# Side-chain swaps in a minibinder against a Csn2 protein

The target was a CRISPR-associated protein of the Csn2 family from Bacillota.

Target sequence: MKLANSKFFETLDFEKGSQTLVVENVELLRTIILQLKFQINNKIGDFILSDKDAILDISKNILLITDVFEISSLSKQLKNKLQQYVESNYDNDDLYQDLYQKLIDFGNDLINSSPYPLCFNQSITKIDMIKLLDIQLEHNYSSLLEEIVDYIDIFSQIIKTKLFVFISLRSYLTGEEFNNFIKIMDYKGIRILLIERYLSLDNSIVDNVQIIDKDLCVI

Starting binder sequence: MSEEEKKEIFKIVFQMLRDAETDEELEEAIELLIKNSDHFTEKELKLLIKLAGRMKAKRERKKEQQ

Folding the sequences together gives this model.
């Protein structure tokens, strides 16, 4: 899998693993992030995501994470797909049919004493009940890194997101935490792009790095 | 040599390659890279060699612009 934009950087190749793009020029860094965000949202731009020569839709295959402390806000984006996943894996039809009949009986009881000709929705499905229960991700993580890993894994498995792009993630992790994060992602077959202002040299992973210096040179 | 000392040498060589302003400074950094090459991991050595080549190419482009 490769991410290309010849205006900004040398093609990033994710076959060898996750990649770090260090951009030491402030204006270029801002431009890359804004144009990537714009293309994800509007499907217009010069980024090309490819996998084995097939061009992938960036809006469907890239998740841009600019603020890891707000990663739980992604639960809203996942909600419909997560609820569909729960429904498709649920196979106790007897309990559903019993609940459905009780809801119909309750609806009839509610309207039976009315002087008005009332009706109600008699087409209540499993997904309607799941939505009524507001089935969603639990928000009680003990660590930020555990939360990040779980959200990324869910997006990879359910949404089929191919690439996770983090802005300044390295600034919030120790060298050991970062190395463990990358190992977990590699084990899961999940590819990360880190976009950073500076390279951290604190005994972290130093391979798979492209540096664009303040003079716009790839070094 | 301790792992901490090897890590410090890596940072010194990396920074010398980045900070070189003359051909002589760049050659000095490359000489230190070669002298200490057995103290670097394979991944660190690959990064430093790539950086040295890229910094040399950058200096050649700057000379052509002047």
């Amino acid at each position: 899998m490769k991410l290309a934009n010849s205006k900004f950087f040398e093609t990033l190749d994710f076959e060898k693993g996750s990649q770090t793009l260090v951009v030491e020029n402030v204006e270029l860094l801002r431009t890359i992030i804004l144009q990537l965000k714009f293309q994800i949202n509007n499907k217009i731009g010069d980024f090309i995501l490819s996998d084995k020569d097939a061009i992938l839709d960036i809006s469907k295959n890239i998740l841009l994470i600019t603020d890891v402390f707000e990663i739980s806000s992604l639960s809203k984006q996942l909600k419909n797909k997560l609820q569909q996943y729960v429904e498709s894996n649920y196979d106790n039809d007897d309990l559903y049919q019993d609940l459905y009949q009780k809801l119909i009986d309750f609806g009839n009881d509610l309207i039976n004493s009315s002087p008005y000709p009332l009706c109600f929705n008699q087409s209540i499905t499993k997904i309607d009940m799941i939505k009524l229960l507001d089935i969603q991700l639990e928000h009680n993580y003990s660590s930020l890194l555990e939360e990040i890993v779980d959200y990324i894994d869910i997006f990879s498995q359910i949404i089929k997101t191919k690439l996770f792009v983090f802005i300044s993630l390295r600034s919030y992790l120790t060298g050991e935490e970062f190395n463990n994060f990358i190992k977990i992602m590699d084990y899961k077959g999940i590819r990360i792009l880190l976009i950073e202002r500076y390279l951290s040299l604190d005994n972290s992973i130093v391979d798979n790095v492209q540096i664009i210096d303040k003079d716009l040179c790839v070094i | 040599m301790s792992e901490e000392e090897k890590k410090e040498i890596f940072k010194i060589v990396f920074q010398m390659l980045r900070d070189a302003e003359t051909d002589e400074e760049l050659e000095e950094a490359i000489e230190l890279l070669i002298k200490n090459s057995d103290h670097f991991t394979e991944k660190e050595l690959k990064l430093l060699i790539k950086l040295a080549g890229r910094m040399k190419a950058k200096r050649e482009r700057k000379k052509e612009q002047q």

All structures, and the effect of each swap on binding, were computed rather than measured.

## 1. F14K, R18E and L47F

In the starting binder, F14 lay against target L199 and L201, R18 formed a salt bridge with target E24 and touched I219, and L47 met target V206. Swapping all three ranked far worse, and the starting design remained the current lead. The variant could not be placed reliably. Putting a charge against leucines and an acid opposite E24 were plausible causes, but neither was isolated.

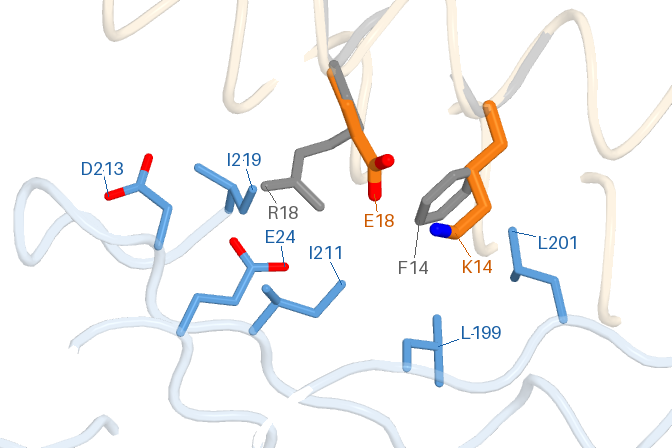
R18E and F14K overlaid on the earlier pose near target E24, L199 and L201, with old side chains gray, new ones orange and target residues blue. Each close-up shows one of several predicted models, with close polar atoms joined by dashes; some don't hold up in repeat predictions, and the text doesn't count them.

## 2. L51V

Binder L51, on helix 3, rested against target I219. Valine ranked better, and this variant became the current lead. V51 had no persistent target contact in this model, so the contacts did not explain the gain.

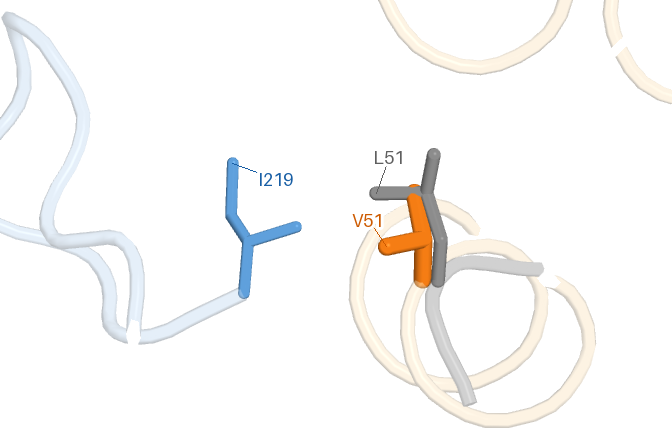
L51V beside target I219.

## 3. K7Q

On helix 1, binder K7 only grazed target N203. Glutamine left the ranking essentially unchanged and was not kept. Q7 formed a hydrogen bond to N203, which may have offered little over hydrogen bonding to water.

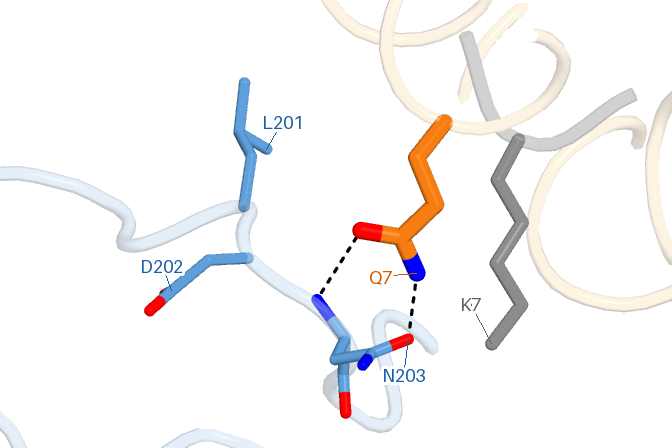
K7Q with target L201, D202 and N203.

## 4. F14Y

In the current lead, F14 on helix 1 contacted target L199, L201 and I211. The swap to tyrosine was computed to be neutral and was set aside. Y14 retained both leucines but not I211, suggesting that its ring did much the same job.

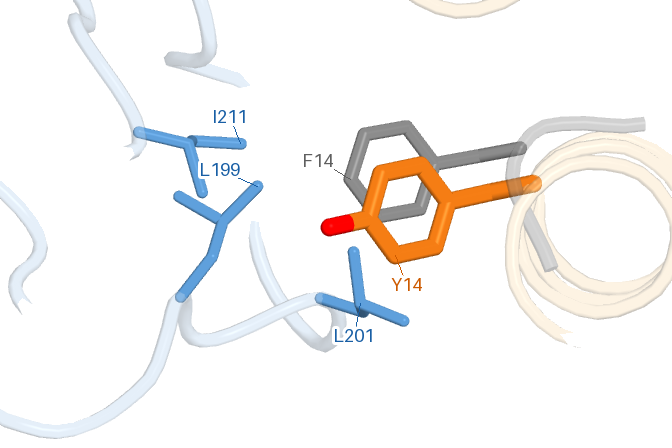
F14Y with target L199, L201 and I211.

## 5. K11R, F14L and K62S

Binder K11 leaned on target L201, F14 covered target L199, L201 and I211, and K62 brushed target D215. Together the swaps were computed to be strongly unfavorable and were dropped. No dependable binding pose emerged. Loss of the aromatic ring may have contributed, although its effect could not be separated from the others.

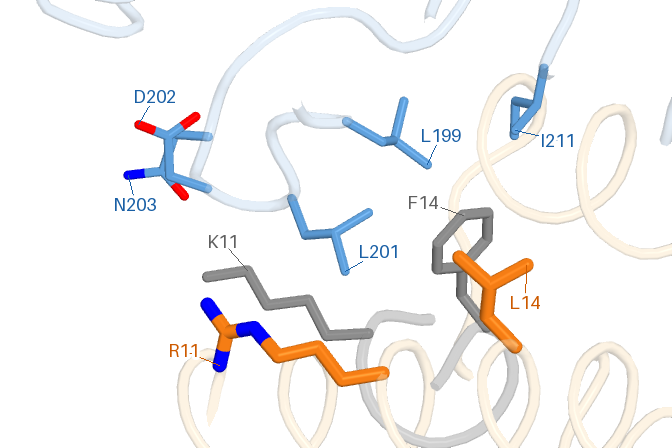
F14L and K11R near target L199, L201 and I211.

## 6. E31A

Binder E31, on helix 2, had no lasting contact with the target. The variant ranked level with the current lead and was not adopted. Alanine found no partner either, consistent with a position outside the interface.

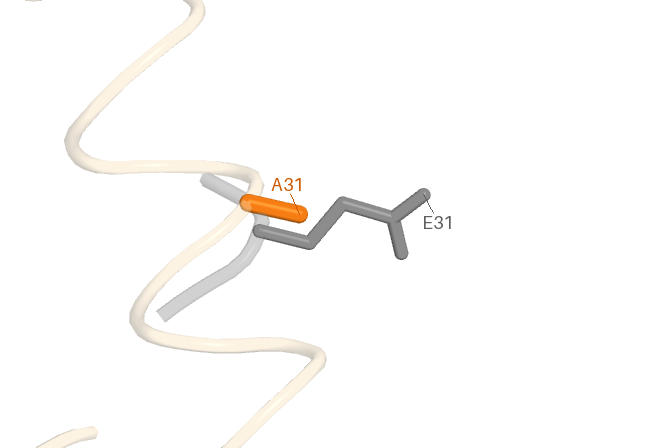
E31A, with no target residue near enough to draw.

## 7. K50R, K56R and E64A

Of these helix 3 residues, K50 lightly touched target V209 and I219, while K56 and E64 had no regular target partners. The variant ranked better, and all three swaps entered the current lead. R50 hydrogen-bonded to the backbone of V209 and I219, while binder R18 lost its contact with I219. Arginine's guanidinium group can donate hydrogen bonds to separate carbonyls, making K50R a plausible contributor, but it was not tested alone.

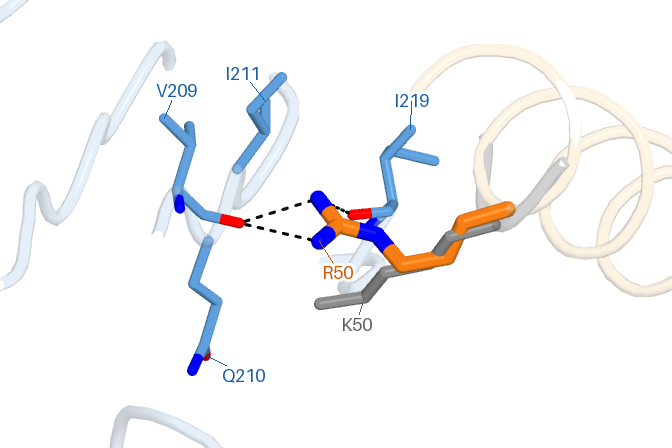
K50R with target V209, Q210, I211 and I219.

## 8. F14I

The ring of binder F14 spanned target L199, L201 and I211. Isoleucine ranked worse and was rejected. I14 reached only L201, although binder E44 gained a contact with target V206. The shorter, branched side chain probably covered too little of this hydrophobic patch.

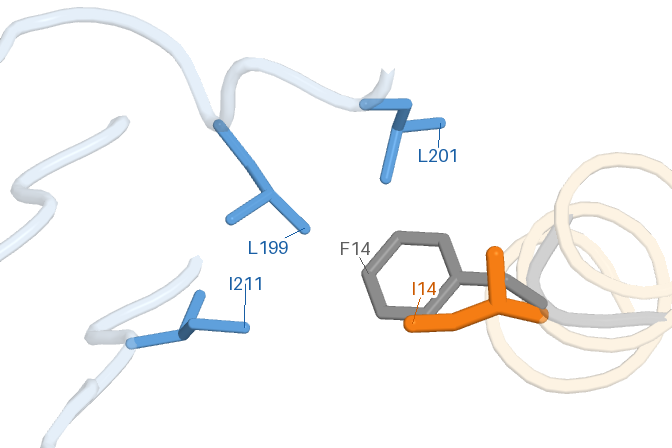
F14I with target L199, L201 and I211.

## 9. F14Y

Binder F14, still against target L199, L201 and I211, was again swapped for tyrosine, now alongside R50, R56 and A64. The swap was computed to be favorable and joined the current lead. Y14 retained all of these contacts, while binder R54 lost its salt bridge to target E10. Tyrosine had missed I211 in variant 4, so its benefit may have depended on how the rest of the binder seated the ring.

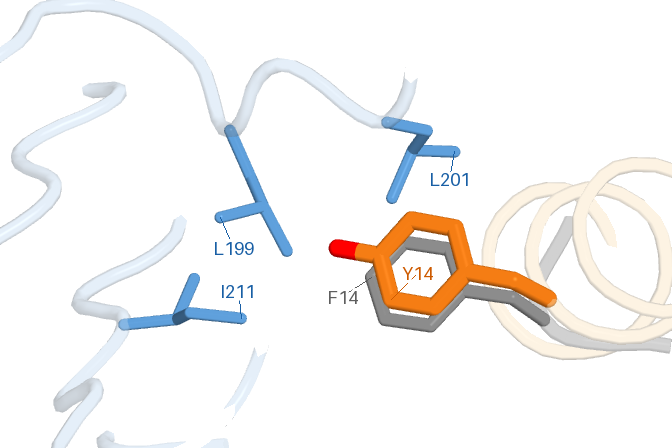
F14Y beside target L199, L201 and I211.

## 10. K7Q, T41N and R50Q

Binder K7 skimmed target N203, T41 sat in a loop without stable target contact, and R50 hydrogen-bonded to the backbone of target V209 and I219. The combination ranked about the same and was not carried forward.

Q50 preserved those backbone bonds, suggesting that an amide could stand in for arginine, and Q7 bonded to the backbone of target L201. Binder K11 gained contact with target D202. Binder R54 regained its salt bridge to target E10 and traded its backbone hydrogen bond with V218 for packing. Gains and losses may have offset each other.

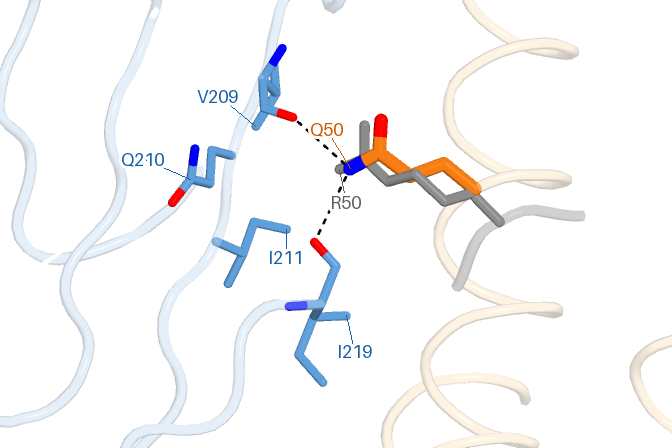
R50Q with target V209, Q210, I211 and I219.

## 11. R50M

Binder R50, hydrogen-bonded to the backbone of target V209 and I219, was swapped for methionine. This ranked far worse, so arginine stayed. M50 made only glancing contact with the same residues. Unlike arginine and glutamine, methionine has no side-chain hydrogen-bond donor, which likely explained the drop.

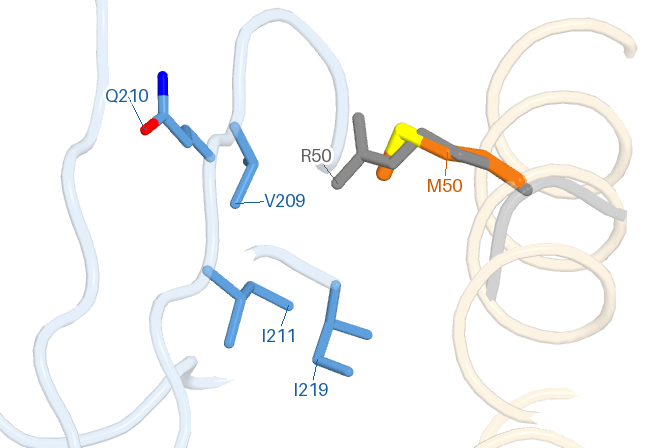
R50M with target V209, Q210, I211 and I219.

## 12. K7Q

Binder K7, in marginal contact with target N203, was swapped alone in the current lead. The ranking hardly moved, and lysine was retained. Q7 merely brushed target L201 and N203. Its shifting contacts across variants suggested a peripheral position.

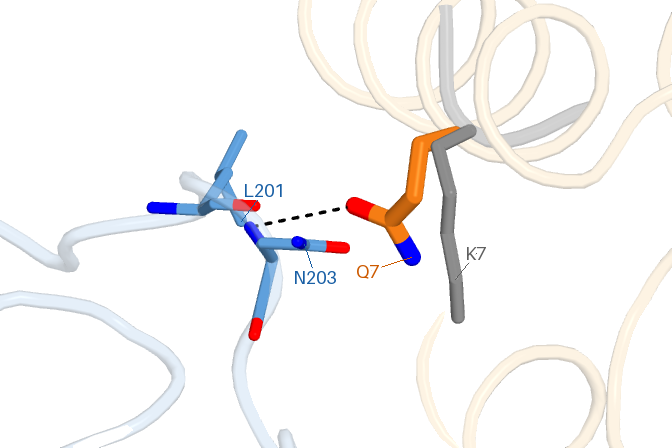
K7Q with target L201 and N203.

## 13. K11F

On helix 1, binder K11 lay along target L201. Phenylalanine was computed to be highly unfavorable and was discarded. F11 still touched L201, but the neighboring binder residue F10 no longer did. The rigid ring may have disrupted packing that the slender, flexible lysine allowed.

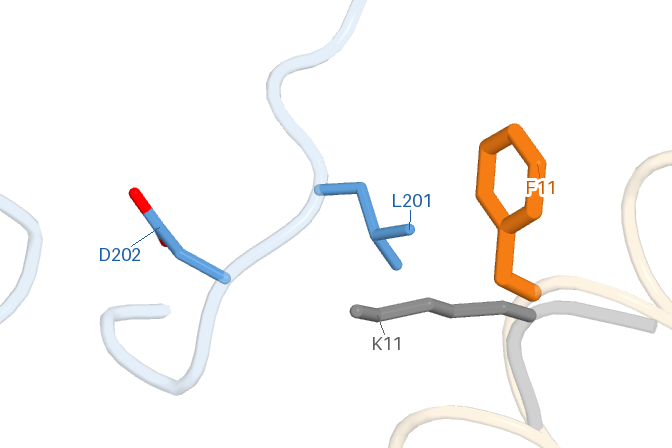
K11F with target L201 and D202.

## 14. R18M

Binder R18, further along helix 1, formed a salt bridge with target E24. The methionine variant ranked worse and was not kept. M18 settled against target I219, and binder E21 paired with target K214. These contacts apparently did not make up for the lost charge pair with E24.

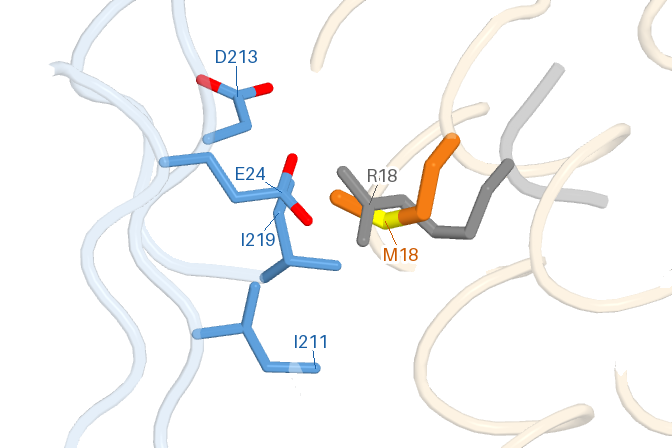
R18M near target E24 and I219.

## 15. A57K

Binder A57, on helix 3, did not consistently touch the target. Lysine was computed to make no appreciable difference, and the current lead stood. K57 also lacked a stable partner, so its charge probably added nothing to the interface.

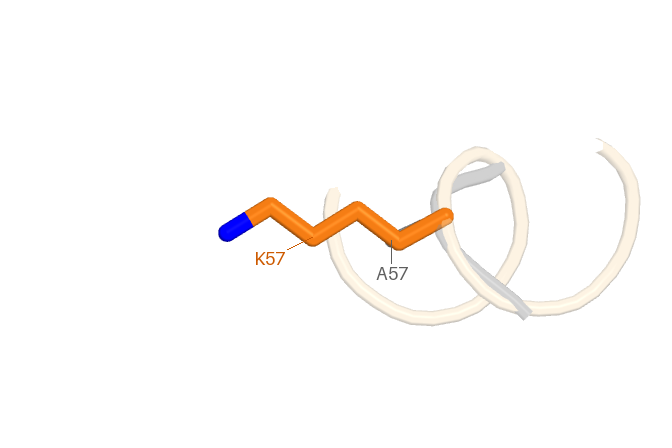
A57K, with no target residue within drawing range.

## 16. R18W

Binder R18, the salt-bridge partner of target E24, was swapped for tryptophan. The variant ranked far worse and was rejected. No reliable pose was found. Like methionine, tryptophan removed the positive charge, and its bulk may have added to the penalty.

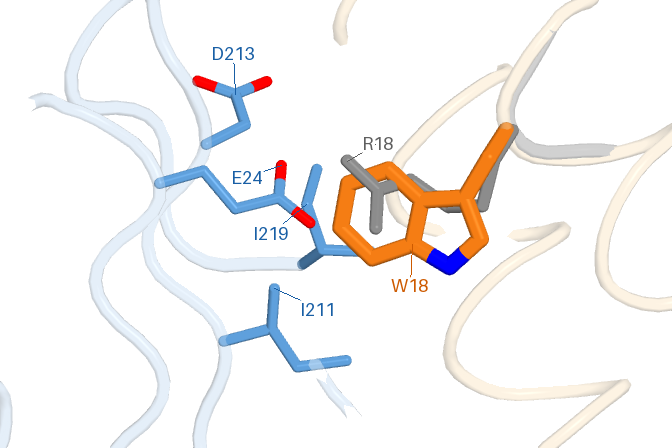
R18W overlaid on the earlier pose near target E24 and I219.

## Final design and predicted preferences of the target

The best design was variant 9, which carried F14Y, K50R, L51V, K56R and E64A. It ranked far better than the start, and its interface was predicted with confidence.

Final binder sequence: MSEEEKKEIFKIVYQMLRDAETDEELEEAIELLIKNSDHFTEKELKLLIRVAGRMRAKRERKKAQQ

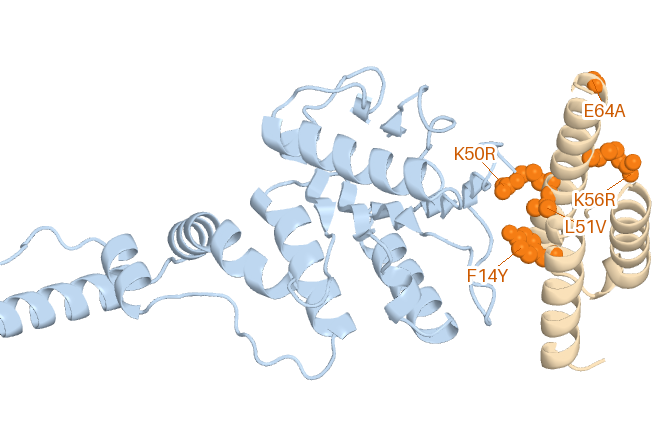
The final complex, with the target pale blue, the binder pale orange and side chains that differ from the start as orange spheres.

On binder helix 1, the predictions favored an aromatic ring at position 14 over target L199, L201 and I211, with tyrosine matching or outranking phenylalanine according to context. They also favored keeping lysine at 11, beside F10 on target L201, and arginine at 18, opposite target E24.

On helix 3, they favored a side chain at 50 that donated hydrogen bonds to the backbone of target V209 and I219, as arginine and glutamine did but lysine did not. Valine was preferred to leucine at 51 and touched I219 in the final model. The remaining contacts were not tested individually. Binder F10, E44 and L47 met target V206, and binder R54 and M55 lay against target I219, with R54 also bonding to the backbone of target V218. Salt bridges joined binder K43 to target D207 and binder K58 to target D213 and D215.

The swaps tried at binder positions 7, 31 and 57 made little difference. The predictions argued against isoleucine in place of the ring at 14, a bulky aromatic at 11, and hydrophobic replacements for the arginines at 18 and 50.